# An Antibody at the Acidic Face of Aldoketomutase

## The site and the starting antibody

We began with a phenylalanine. It sits on a helix of the target, an aromatic ring in a neighborhood crowded with glutamates and aspartates, and a binder here has to deal with both the greasy ring and the negative charge around it. The target is aldoketomutase from the Terrabacteria group, also known as glyoxalase I, an enzyme that helps clear toxic methylglyoxal. The binder is an antibody Fv, one heavy and one light variable domain.

Everything that follows, structures and outcomes alike, was computed; nothing was measured at the bench.

Target sequence: MSFKMIHENYNVSDLDKSIKFYNDALDLHEVRRKTTDDFIIAYLSNDSSDFELELTWLKEHPQAYDLGECEFHLAFKADDYKAAHKKHEEMGCICFENPEMGIYFIEDPDGYWLEILP

Starting antibody, heavy then light: VH: QVQLQESGPELVKPGASVKISCKASGYISVNNGISWVKQSNGKSLEWIGIIKLADGETNYNQKFKGKATLTVDQASSTAYMQLNSLTSEDSAVYYCVRGHVKSSVNIYWGQGTTLTVSS VL: DIVLTQSPSSIYASLGERVTLTCKASQDISDNLNWFQQKPGKSPKTLIYRASILRDGVPSRFSGGGSGQDYSLTISSLEFEDIGIYYCLQLSNMRMTFGGGTRLEIK

Predicted structure:
């Protein structure tokens, strides 16, 4: 018996802004969507993985989310780490750097941390 | 491409009010804020206060409470600082400064707005 | 409030010299320190963030160091264009503070 990691979900306050961020910063694009009167779930991915990032927008929660201590992150491996860093620095989305470990973090519109490593 | 564009120079009379704008372009997260900084005589820097672009939360230097009021238009990503009851001591260059409110990253400076209060 | 104390207040140095300025914080700020430069009549320009990371486009002769409460900015070989005032800055808990500045002049 085995288990496969298939997605991570982030609740977001502005779905279009978040989709644009993940497209611009991480080359993720929407692969499918579920729409109801009460919520929208956009599923983002790219060609390098079956794993999906879910972005959930709730009609009844239009305000920003409290992420608590925010002691979690989703990691991405960059095929060109130096170019990625330059891109993210120019974009203005870097929120933390650890040069000794060779990693840095970017922050999405709602404050979710994304780790970038080589 | 992060940019901050401040409104142009102001010449105003003592006792009047003025409202200076700072339009932020580029990527903005929930943790990005605009600080306002006063520079007198090309030397001293004084922090006036900060406002978050996403929700309008503020924090003021106590010295400037009552003098300065910070607001934001979230739709246009534009921060405003209103200065009241102007005197010649308010004549200075005022900078808007973008930054992450928790981690001192993404510090970008506007071009400055010169305010002259002429008696 | 986090107080940043810069020294020296002024430096007079020759072209090509190594120049070091310091910034001391009143408490541990965990490398959350920026350095910025202001040339006469110009707006400030960020040089270094997170104590040691150069902003893209800043000449490699600039470097930052230190940790905890004690930080430094070094110019390895002074150039004429480096004339100006240098400040340290931190922003945390919705409050910004900065040092008094170090004026750099060339002999």
């Amino acid at each position: 018996m085995s288990f496969k990691m298939i997605h991570e979900n982030y609740n977001v306050s502005d779905l279009d802004k978040s989709i644009k961020f993940y497209n611009d910063a991480l080359d993720l694009h929407e692969v499918r969507r579920k729409t109801t009167d009460d919520f929208i779930i956009a599923y983002l991915s790219n060609d390098s993985s079956d794993f999906e990032l879910e972005l959930t927008w709730l009609k009844e929660h239009p305000q920003a989310y409290d992420l608590g201590e925010c002691e979690f992150h989703l990691a991405f491996k960059a095929d060109d780490y130096k170019a990625a860093h330059k891109k993210h620095e120019e974009m203005g989305c870097i929120c933390f750097e650890n040069p000794e470990m060779g990693i840095y973090f970017i922050e999405d519109p709602d404050g979710y941390w994304l780790e970038i490593l080589p | 491409q992060v940019q901050l564009q401040e409104s142009g120079p102001e010449l105003v009379k003592p006792g009047a009010s003025v409202k200076i704008s700072c339009k932020a372009s580029g990527y903005i997260s929930v943790n990005n804020g605009i600080s306002w900084v006063k520079q007198s005589n090309g030397k001293s820097l004084e922090w006036i206060g900060i406002i978050k672009l996403a929700d309008g939360e503020t924090n003021y230097n106590q010295k400037f409470k009552g003098k300065a009021t910070l607001t934001v238009d979230q739709a246009s990503s534009t921060a405003y600082m209103q200065l009241n009851s102007l005197t010649s001591e308010d004549s200075a260059v005022y900078y808007c400064v973008r930054g992450h409110v928790k981690s001192s990253v993404n510090i970008y400076w506007g071009q400055g707005t010169t305010l002259t209060v002429s008696s | 409030d986090i107080v940043l104390t810069q020294s020296p207040s002024s430096i007079y140095a020759s072209l090509g010299e190594r120049v070091t300025l310091t910034c001391k914080a009143s408490q541990d700020i965990s490398d959350n320190l920026n350095w910025f430069q202001q040339k006469p009549g110009k707006s400030p320009k960020t040089l270094i963030y997170r104590a040691s990371i150069l902003r893209d486009g800043v000449p490699s002769r600039f470097s930052g160091g230190g940790s905890g409460q004690d930080y430094s900015l070094t110019i390895s070989s002074l150039e004429f264009e480096d004339i100006g005032i240098y400040y340290c800055l931190q922003l945390s808990n919705m409050r910004m503070t900065f040092g008094g500045g170090t004026r750099l002049e060339i002999k």

Numbering runs sequentially along each chain. The phenylalanine is target Phe21. Heavy Tyr27, in CDR-H1, packed against it and against Met91, Cys93, Asp108 and Pro109, while its side chain hydrogen-bonded to the backbone of Glu107 and Asp108. Heavy Ser29, Asn31 and His100 all hydrogen-bonded to target Glu107. The light chain lay nearer Glu89 and Glu97. Each trial edited the best design so far, which we called the baseline.

## CDR-L2 beside Glu89 and Glu90

The opening trial combined heavy Ile28Phe with light Ile53Val, Arg55His and Asp56Gly. Heavy Ile28, in CDR-H1, gave a backbone hydrogen bond to target Lys17. The other three sat in CDR-L2: light Ile53 packed on Glu97 and Pro99, Arg55 lay against Glu89, and Asp56 formed a salt bridge with Lys86 while crowding its own negative charge toward Glu89 and Glu90.

The combination was predicted to stabilize the complex, and it became the baseline. Phe28 kept the backbone bond to Lys17, Val53 kept only Glu97, and His55 made just a light touch on Glu89. Gly56 now offered its backbone to Glu89 as a hydrogen-bond partner. Relief from the repulsion around Asp56 is a plausible reason, though the four edits were not separated.

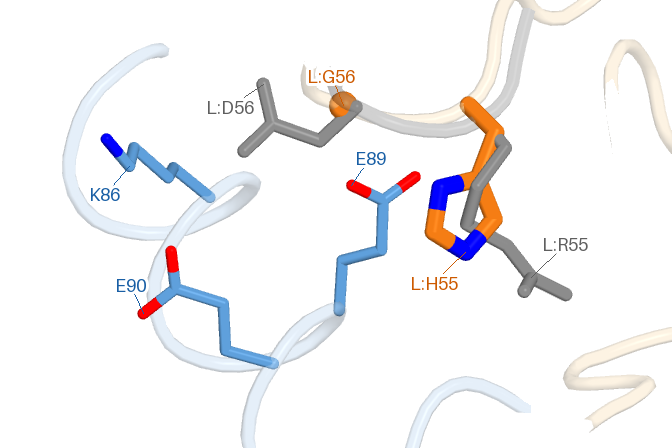
Close-up of light Asp56Gly and Arg55His near target Lys86, Glu89 and Glu90, with old side chains gray, new ones orange and target residues blue. Each close-up shows one of several predicted models, with close polar atoms joined by dashes; the text counts only contacts that most of the models share.

## CDR-H1 and CDR-H3 around Phe21 and Glu107

The next trial joined heavy Tyr27Ile, Arg98Tyr and His100Lys with light Gly56Tyr. Tyr27 held the Phe21 contacts described above. In CDR-H3, the side chain of Arg98 hydrogen-bonded to the backbone of Gly92 and His100 to Glu107. Light Gly56 had its new backbone bond to Glu89.

This set is predicted to destabilize the complex strongly, so the baseline stood. The model could not place the variant reliably, which leaves no new contacts to read. Isoleucine can be greasy but cannot replace tyrosine's hydroxyl, and that may be part of the loss; the share of each edit is unknown.

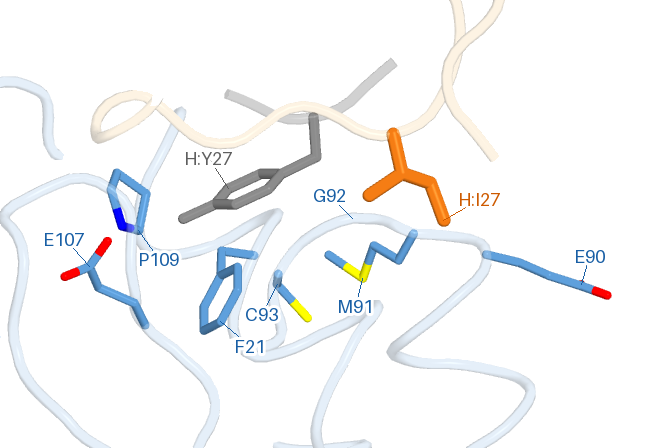
Close-up of heavy Tyr27Ile, laid onto the earlier design's pose, with target Phe21, Glu90, Met91, Gly92, Cys93, Glu107 and Pro109.

Heavy Phe28Trp, Val30Gly, His100Lys and Tyr108His came together in the following trial. Phe28 supplied its backbone bond to Lys17. Val30 paired backbone to backbone with Pro109 and packed on Asp110. His100 bonded to Glu107, and the side chain of Tyr108, in CDR-H3, reached the backbone of Glu89.

A strong destabilization was predicted, and the baseline did not change. Again the modelled pose was too uncertain to compare contacts. A lysine facing a glutamate looks sensible on charge alone, yet His100Lys had now appeared in two strongly unfavorable combinations. The contacts do not explain why, and neither trial isolated it.

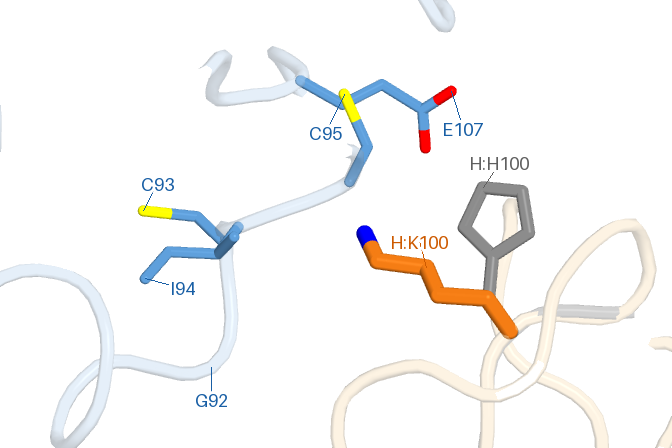
Close-up of heavy His100Lys, laid onto the earlier design's pose, with target Gly92, Cys93, Ile94, Cys95 and Glu107.

Then came a single edit, heavy Ser29Ala. This CDR-H1 serine hydrogen-bonded to Glu107 and packed on Pro109, so the edit asked what one hydroxyl was worth. Its removal was predicted to destabilize the complex, and Ser29 stayed in the baseline. Ala29 still packed on Pro109 but had no bond to Glu107. With nothing else edited, the lost hydrogen bond is the likely reason.

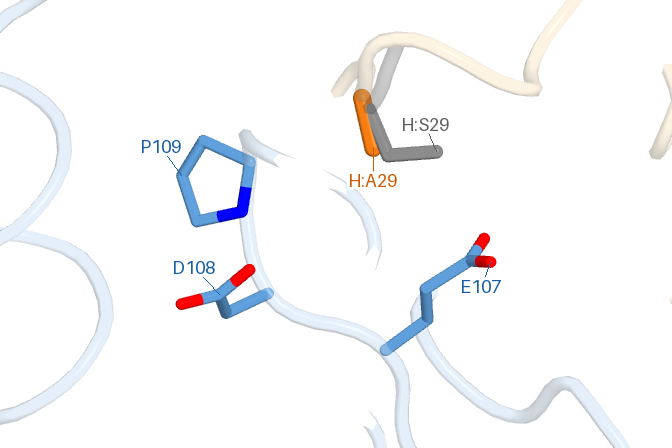
Close-up of heavy Ser29Ala with target Glu107, Asp108 and Pro109.

Heavy Tyr27His and Asn106His were next, alongside light His55Glu. Tyr27 was still the center of the Phe21 contacts. Asn106, in CDR-H3, packed on Gly92, and its side chain bonded to the backbone of Gly92 and Ile94. Light His55 only skimmed Glu89.

The trio is predicted to destabilize the complex, and none of it was carried forward. His27 kept Phe21, Cys93 and Asp108, bonded to the backbone of Glu107, and gained a backbone pairing with Met91, but it lost its packing on Pro109. His106 shifted to Glu89 and gave up both backbone bonds. Elsewhere, Ser29 now packed on Glu107, while Phe28 lost its bond to Lys17 and light Tyr49 its packing on Glu89. Light Glu55 put a negative charge beside Glu89, a likely penalty, though not one we could separate from the rest.

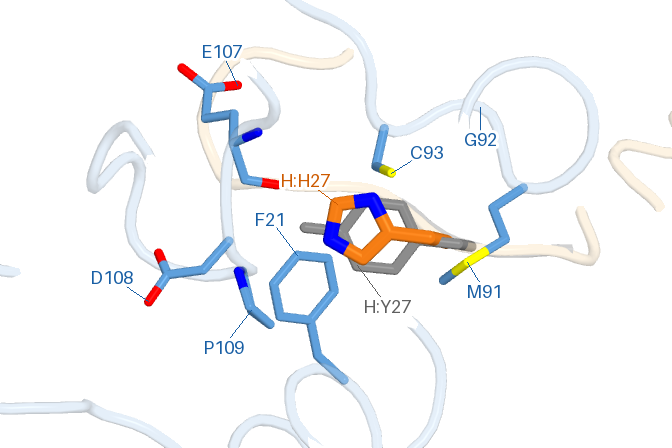
Close-up of heavy Tyr27His with target Phe21, Met91, Gly92, Cys93, Glu107, Asp108 and Pro109.

## The CDR-H1 edge and light Tyr49

Heavy Asn32Ser was tried alone. Asn32 belongs to CDR-H1 but had no steady contact with the target. The edit was predicted to leave stability essentially unchanged, and the baseline kept Asn32. Ser32 made no steady contact either, which fits the quiet result.

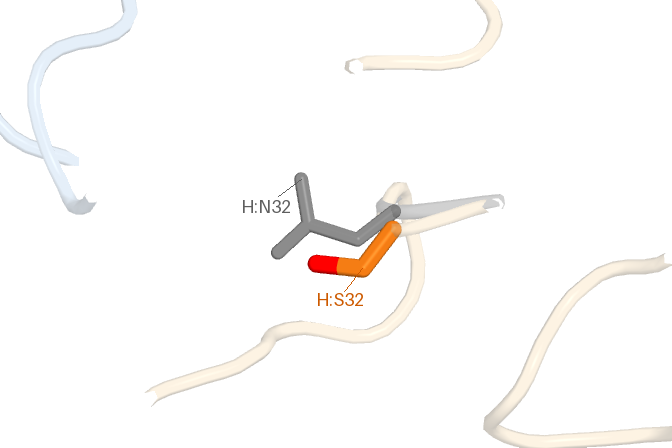
Close-up of heavy Asn32Ser, with no target residue close enough to be drawn.

Another trial paired heavy Val30Ile and Tyr108Val with light Tyr49Ser. Val30 had its backbone pairing with Pro109 and packing on Asp110; Tyr108 reached the Glu89 backbone. Light Tyr49, a framework residue, hydrogen-bonded to Glu89 and Glu97 and packed on both.

The net predicted effect was close to neutral, so the baseline remained. Ile30 reproduced the contacts of Val30, as a similar greasy side chain might. Val108 and Ser49 had no steady contacts. Losing so much without a clear penalty is surprising, and the contacts do not settle whether one edit offset another.

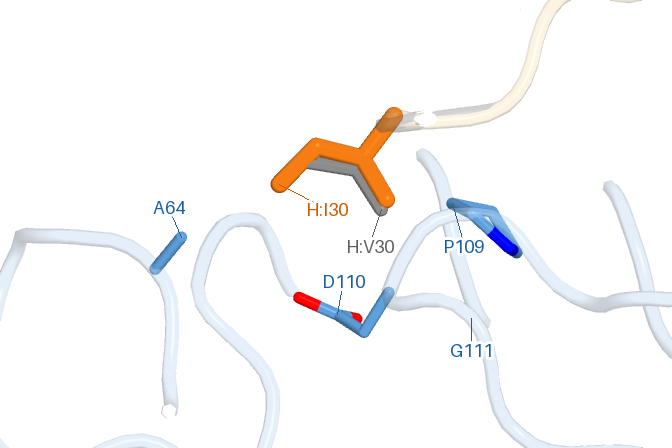
Close-up of heavy Val30Ile with target Ala64, Pro109, Asp110 and Gly111.

Heavy Tyr27Leu, Val30Lys and Val105Thr were then combined with light Tyr49Glu. Tyr27, Val30 and Tyr49 had the roles already described, and Val105, in CDR-H3, packed on target Cys95.

The complex was predicted to be strongly destabilized, and the baseline held. No trustworthy placement emerged for the variant. Glu49 would bring negative charge toward Glu89 and Glu97, a reasonable suspect among four edits.

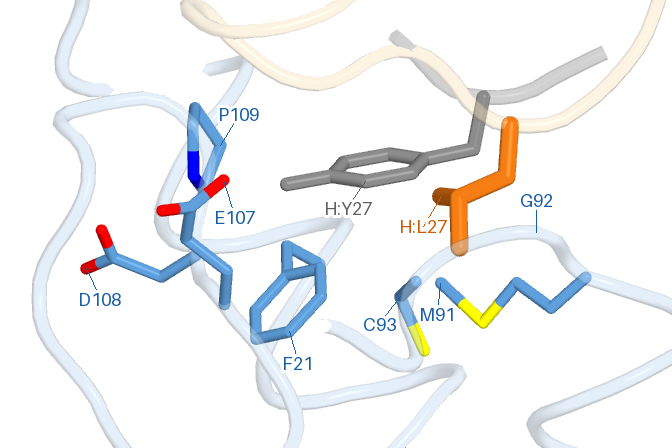
Close-up of heavy Tyr27Leu, laid onto the earlier design's pose, with target Phe21, Met91, Gly92, Cys93, Glu107, Asp108 and Pro109.

## CDR-L2 near Phe96 and Glu97

Heavy Asn32Ser returned, now with heavy Ala54Ser and light Arg50Ala. Neither Asn32 nor Ala54, the latter in CDR-H2, had a steady target contact. Light Arg50 packed on Phe96 and Glu97, and its side chain bonded to the backbone of Glu97.

Together they were predicted to stabilize the complex, and all three entered the baseline. Ala50 kept only its packing on Glu97, and heavy Arg98 lost its bond to Gly92. Fewer contacts, then, but a better prediction, which the contacts do not explain. Since Asn32Ser had been neutral alone, the gain more likely involves Ala54Ser, Arg50Ala or both.

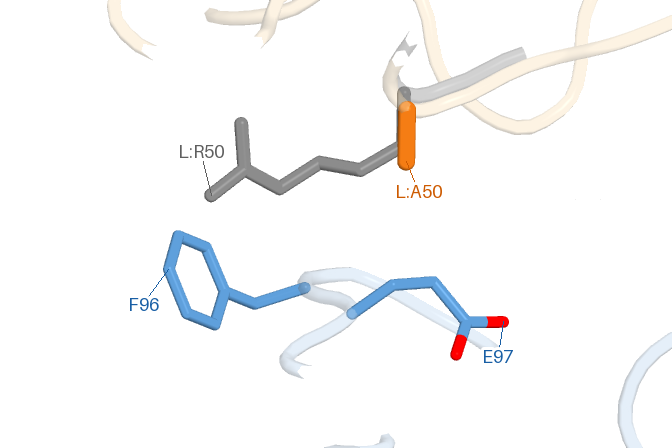
Close-up of light Arg50Ala with target Phe96 and Glu97.

On this new baseline, heavy Tyr27Val joined light Val53His and Gly56Lys. Tyr27 again packed around Phe21, Val53 packed on Glu97, and Gly56 used its backbone to bond with Glu89.

The prediction was strong destabilization, and the baseline survived intact. The variant had no dependable pose. Lys56 might have been expected to suit the nearby glutamates, but any such benefit did not rescue the set. Valine, smaller than tyrosine and nonpolar, could not supply the lost side-chain bonds.

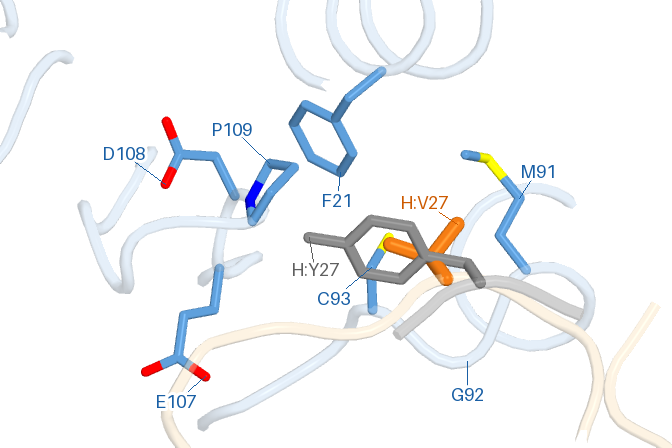
Close-up of heavy Tyr27Val with target Phe21, Met91, Gly92, Cys93, Glu107, Asp108 and Pro109.

Heavy Tyr27Leu was tested again, this time with light Tyr49His and His55Tyr. Tyr49 contacted Glu89 and Glu97, and His55 now packed on Glu89.

These edits are predicted to destabilize the complex, and the baseline was retained. Leu27 touched only Phe21. His49 held on to Glu97 but lost Glu89, and Tyr55 merely grazed Glu89. Heavy Arg98 regained its bond to the Gly92 backbone and light Val53 reached Pro99. The loss of tyrosine's polar and aromatic contacts at position 27 is the most visible change.

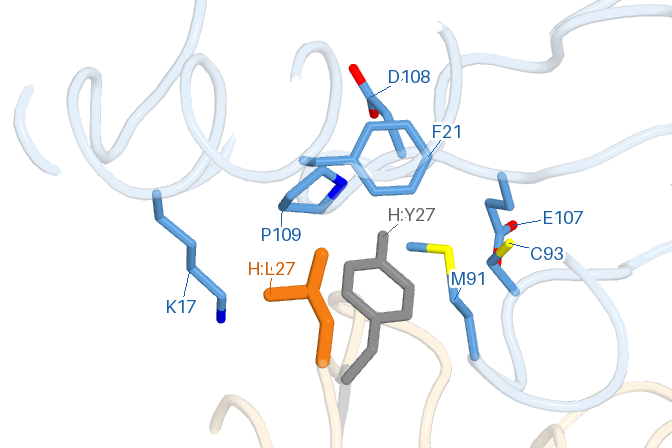
Close-up of heavy Tyr27Leu with target Lys17, Phe21, Met91, Cys93, Glu107, Asp108 and Pro109.

A closer mimic followed: heavy Tyr27Phe, with heavy Tyr108Ala and light Tyr49Leu and Gly56Ser. Phenylalanine keeps the ring and drops the hydroxyl. Tyr108 and Gly56 bonded to Glu89, the first through its side chain to the target backbone and the second through its own backbone, and Tyr49 bonded to both Glu89 and Glu97.

Destabilization was predicted once more, leaving the baseline as it was. Phe27 still packed on Phe21, Cys93, Asp108 and Pro109, but its hydrogen bonds were gone. Ala108 had no steady contact, Leu49 only brushed the two glutamates, and Ser56 kept the backbone bond. Arg98 bonded to Gly92, Val53 packed on Pro99, and light His55 bonded to Glu89, without making up the difference. Lost hydrogen bonding is a fair inference; three tyrosines changed at once.

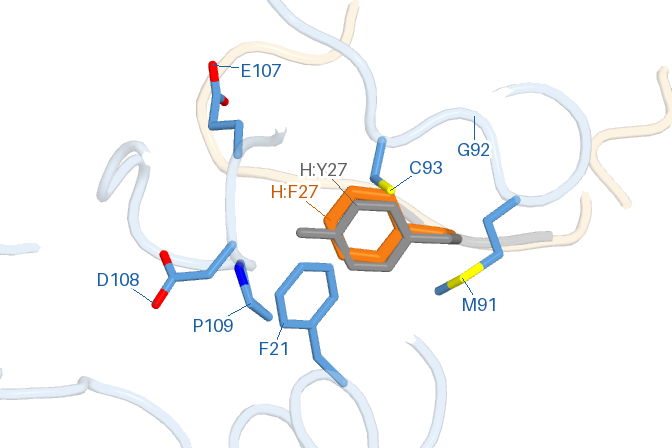
Close-up of heavy Tyr27Phe with target Phe21, Met91, Gly92, Cys93, Glu107, Asp108 and Pro109.

## CDR-H3 at Gly92 and back to Glu89

Heavy Asn106Tyr was a single edit. Asn106 packed on Gly92 and bonded through its side chain to the backbone of Gly92 and Ile94. The change was predicted to destabilize the complex, so Asn106 stayed. Tyr106 had no steady target contact, and light His55 lost its packing on Glu89. The larger aromatic side chain evidently did not reproduce asparagine's compact polar fit in the model.

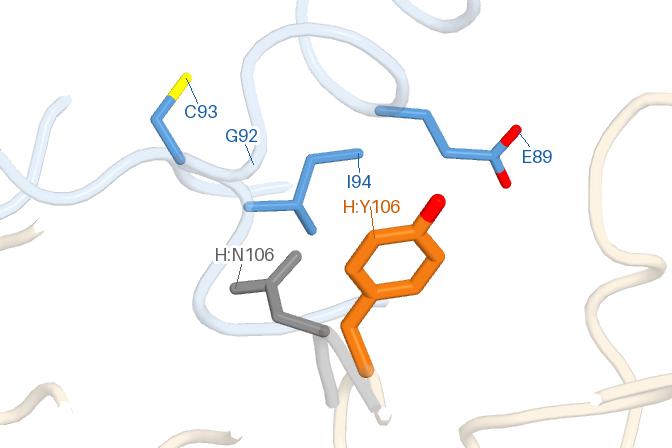
Close-up of heavy Asn106Tyr with target Glu89, Gly92, Cys93 and Ile94.

Heavy Tyr27Gln and Arg98His came with light Leu54Phe. Tyr27 made its usual broad contacts, while Arg98 and Leu54 only skimmed Gly92 and Glu89.

Strong destabilization was the prediction, and the baseline did not move. Gln27 had only faint contacts with Phe21, Asp24 and Met91. His98 had none that lasted, and Phe54 was no closer than Leu54 had been. Light Tyr49 lost its bond to Glu89, and His55 its packing there. Glutamine is polar but has no ring, which may be why it could not stand in for tyrosine.

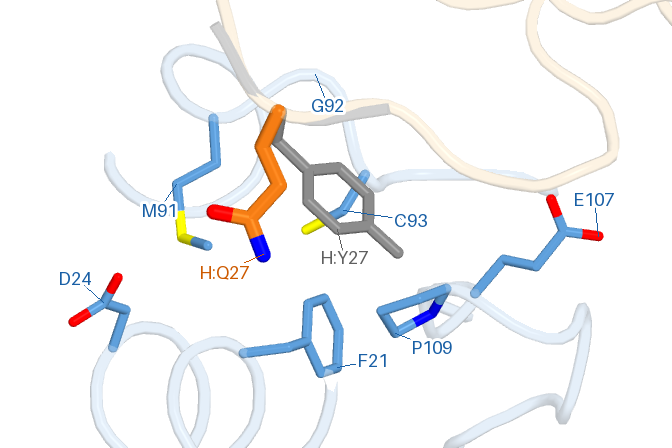
Close-up of heavy Tyr27Gln with target Phe21, Asp24, Met91, Gly92, Cys93, Glu107 and Pro109.

Two prolines entered CDR-H1 in heavy Ser29Pro and Val30Pro, together with light Ser52Ile and Val53Ala. Ser29 bonded to Glu107 and packed on Pro109; Val30 paired with the Pro109 backbone. Light Ser52 brushed Pro99 and Val53 packed on Glu97.

The complex was predicted to be strongly destabilized, and the baseline was kept. The variant's pose could not be trusted. Proline lacks the backbone NH of other residues and stiffens the chain, a likely problem in a loop that binds partly through its backbone, though the light edits may have contributed.

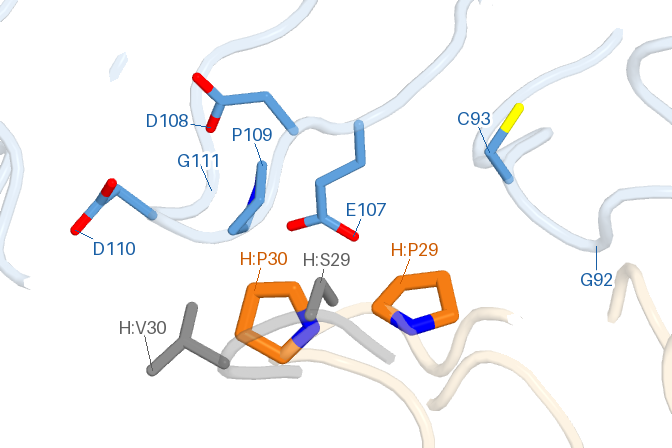
Close-up of heavy Val30Pro and Ser29Pro with target Gly92, Cys93, Glu107, Asp108, Pro109, Asp110 and Gly111.

Heavy Tyr108Lys was made alone. Tyr108 still bonded through its side chain to the backbone of Glu89. The edit is predicted to stabilize the complex, and Lys108 joined the baseline. Lys108 showed no steady contact, so the model offers no direct bond to credit. A positive charge near an acidic surface may help at longer range, but that is only an inference.

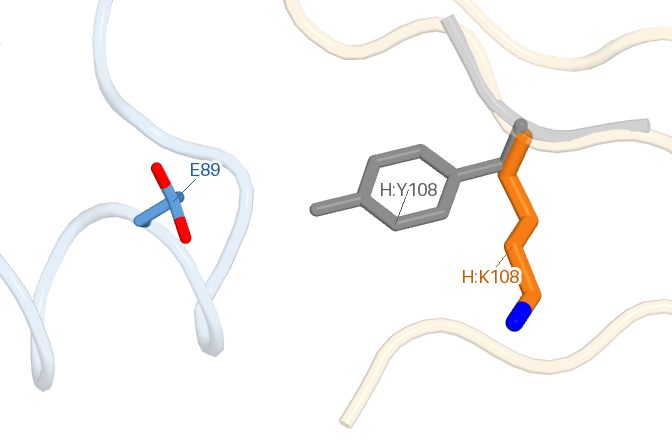
Close-up of heavy Tyr108Lys with target Glu89.

That baseline is the best design overall, with a large predicted gain in stability over the starting antibody. It carries heavy Ile28Phe, Asn32Ser, Ala54Ser and Tyr108Lys, and light Arg50Ala, Ile53Val, Arg55His and Asp56Gly.

Best design, heavy then light: VH: QVQLQESGPELVKPGASVKISCKASGYFSVNSGISWVKQSNGKSLEWIGIIKLSDGETNYNQKFKGKATLTVDQASSTAYMQLNSLTSEDSAVYYCVRGHVKSSVNIKWGQGTTLTVSS VL: DIVLTQSPSSIYASLGERVTLTCKASQDISDNLNWFQQKPGKSPKTLIYAASVLHGGVPSRFSGGGSGQDYSLTISSLEFEDIGIYYCLQLSNMRMTFGGGTRLEIK

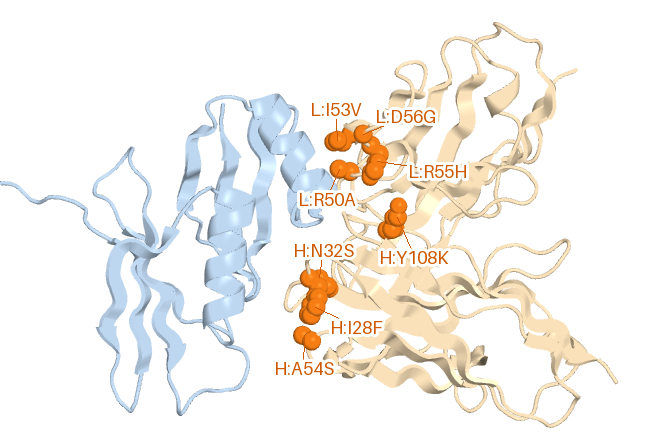
The whole final complex, target pale blue and binder pale orange, with the side chains that differ from the start as orange spheres.

## What this target wants from a binder

The predictions favor a tyrosine at heavy 27, where a ring meets Phe21 and a hydroxyl reaches the backbone of Glu107 and Asp108. Isoleucine, leucine, valine, histidine, phenylalanine and glutamine all appeared in unfavorable sets, though never alone. Beside it, heavy Ser29 should keep its small hydroxyl for Glu107, and heavy Asn106 its compact polar side chain for the backbone of Gly92 and Ile94. Single edits support both.

Heavy Val30 seems to want a modest greasy side chain: isoleucine was tolerated in a neutral set, whereas glycine, lysine and proline came with strong losses. Heavy His100 is best left facing Glu107, and Val105 against Cys95, with the caution that neither was tested alone.

Near Glu89, Glu90 and Glu97, the predictions favor avoiding added negative charge. Yet positive charge is no cure-all. Lysine helped at heavy 108, but sets with lysine at heavy 100 or light 56 fared badly, and replacing light Arg50 with alanine was part of a gain. Light Gly56 suits its spot by offering backbone to Glu89. Light Tyr49 has useful contacts, but its importance remains unclear, since serine there came in a neutral set.

The broader lesson is to protect the contacts that single edits show to matter, and to treat a contact count with suspicion: two predicted improvements came with fewer contacts at the edited positions. Whether any of these antibodies truly binds remains to be tested.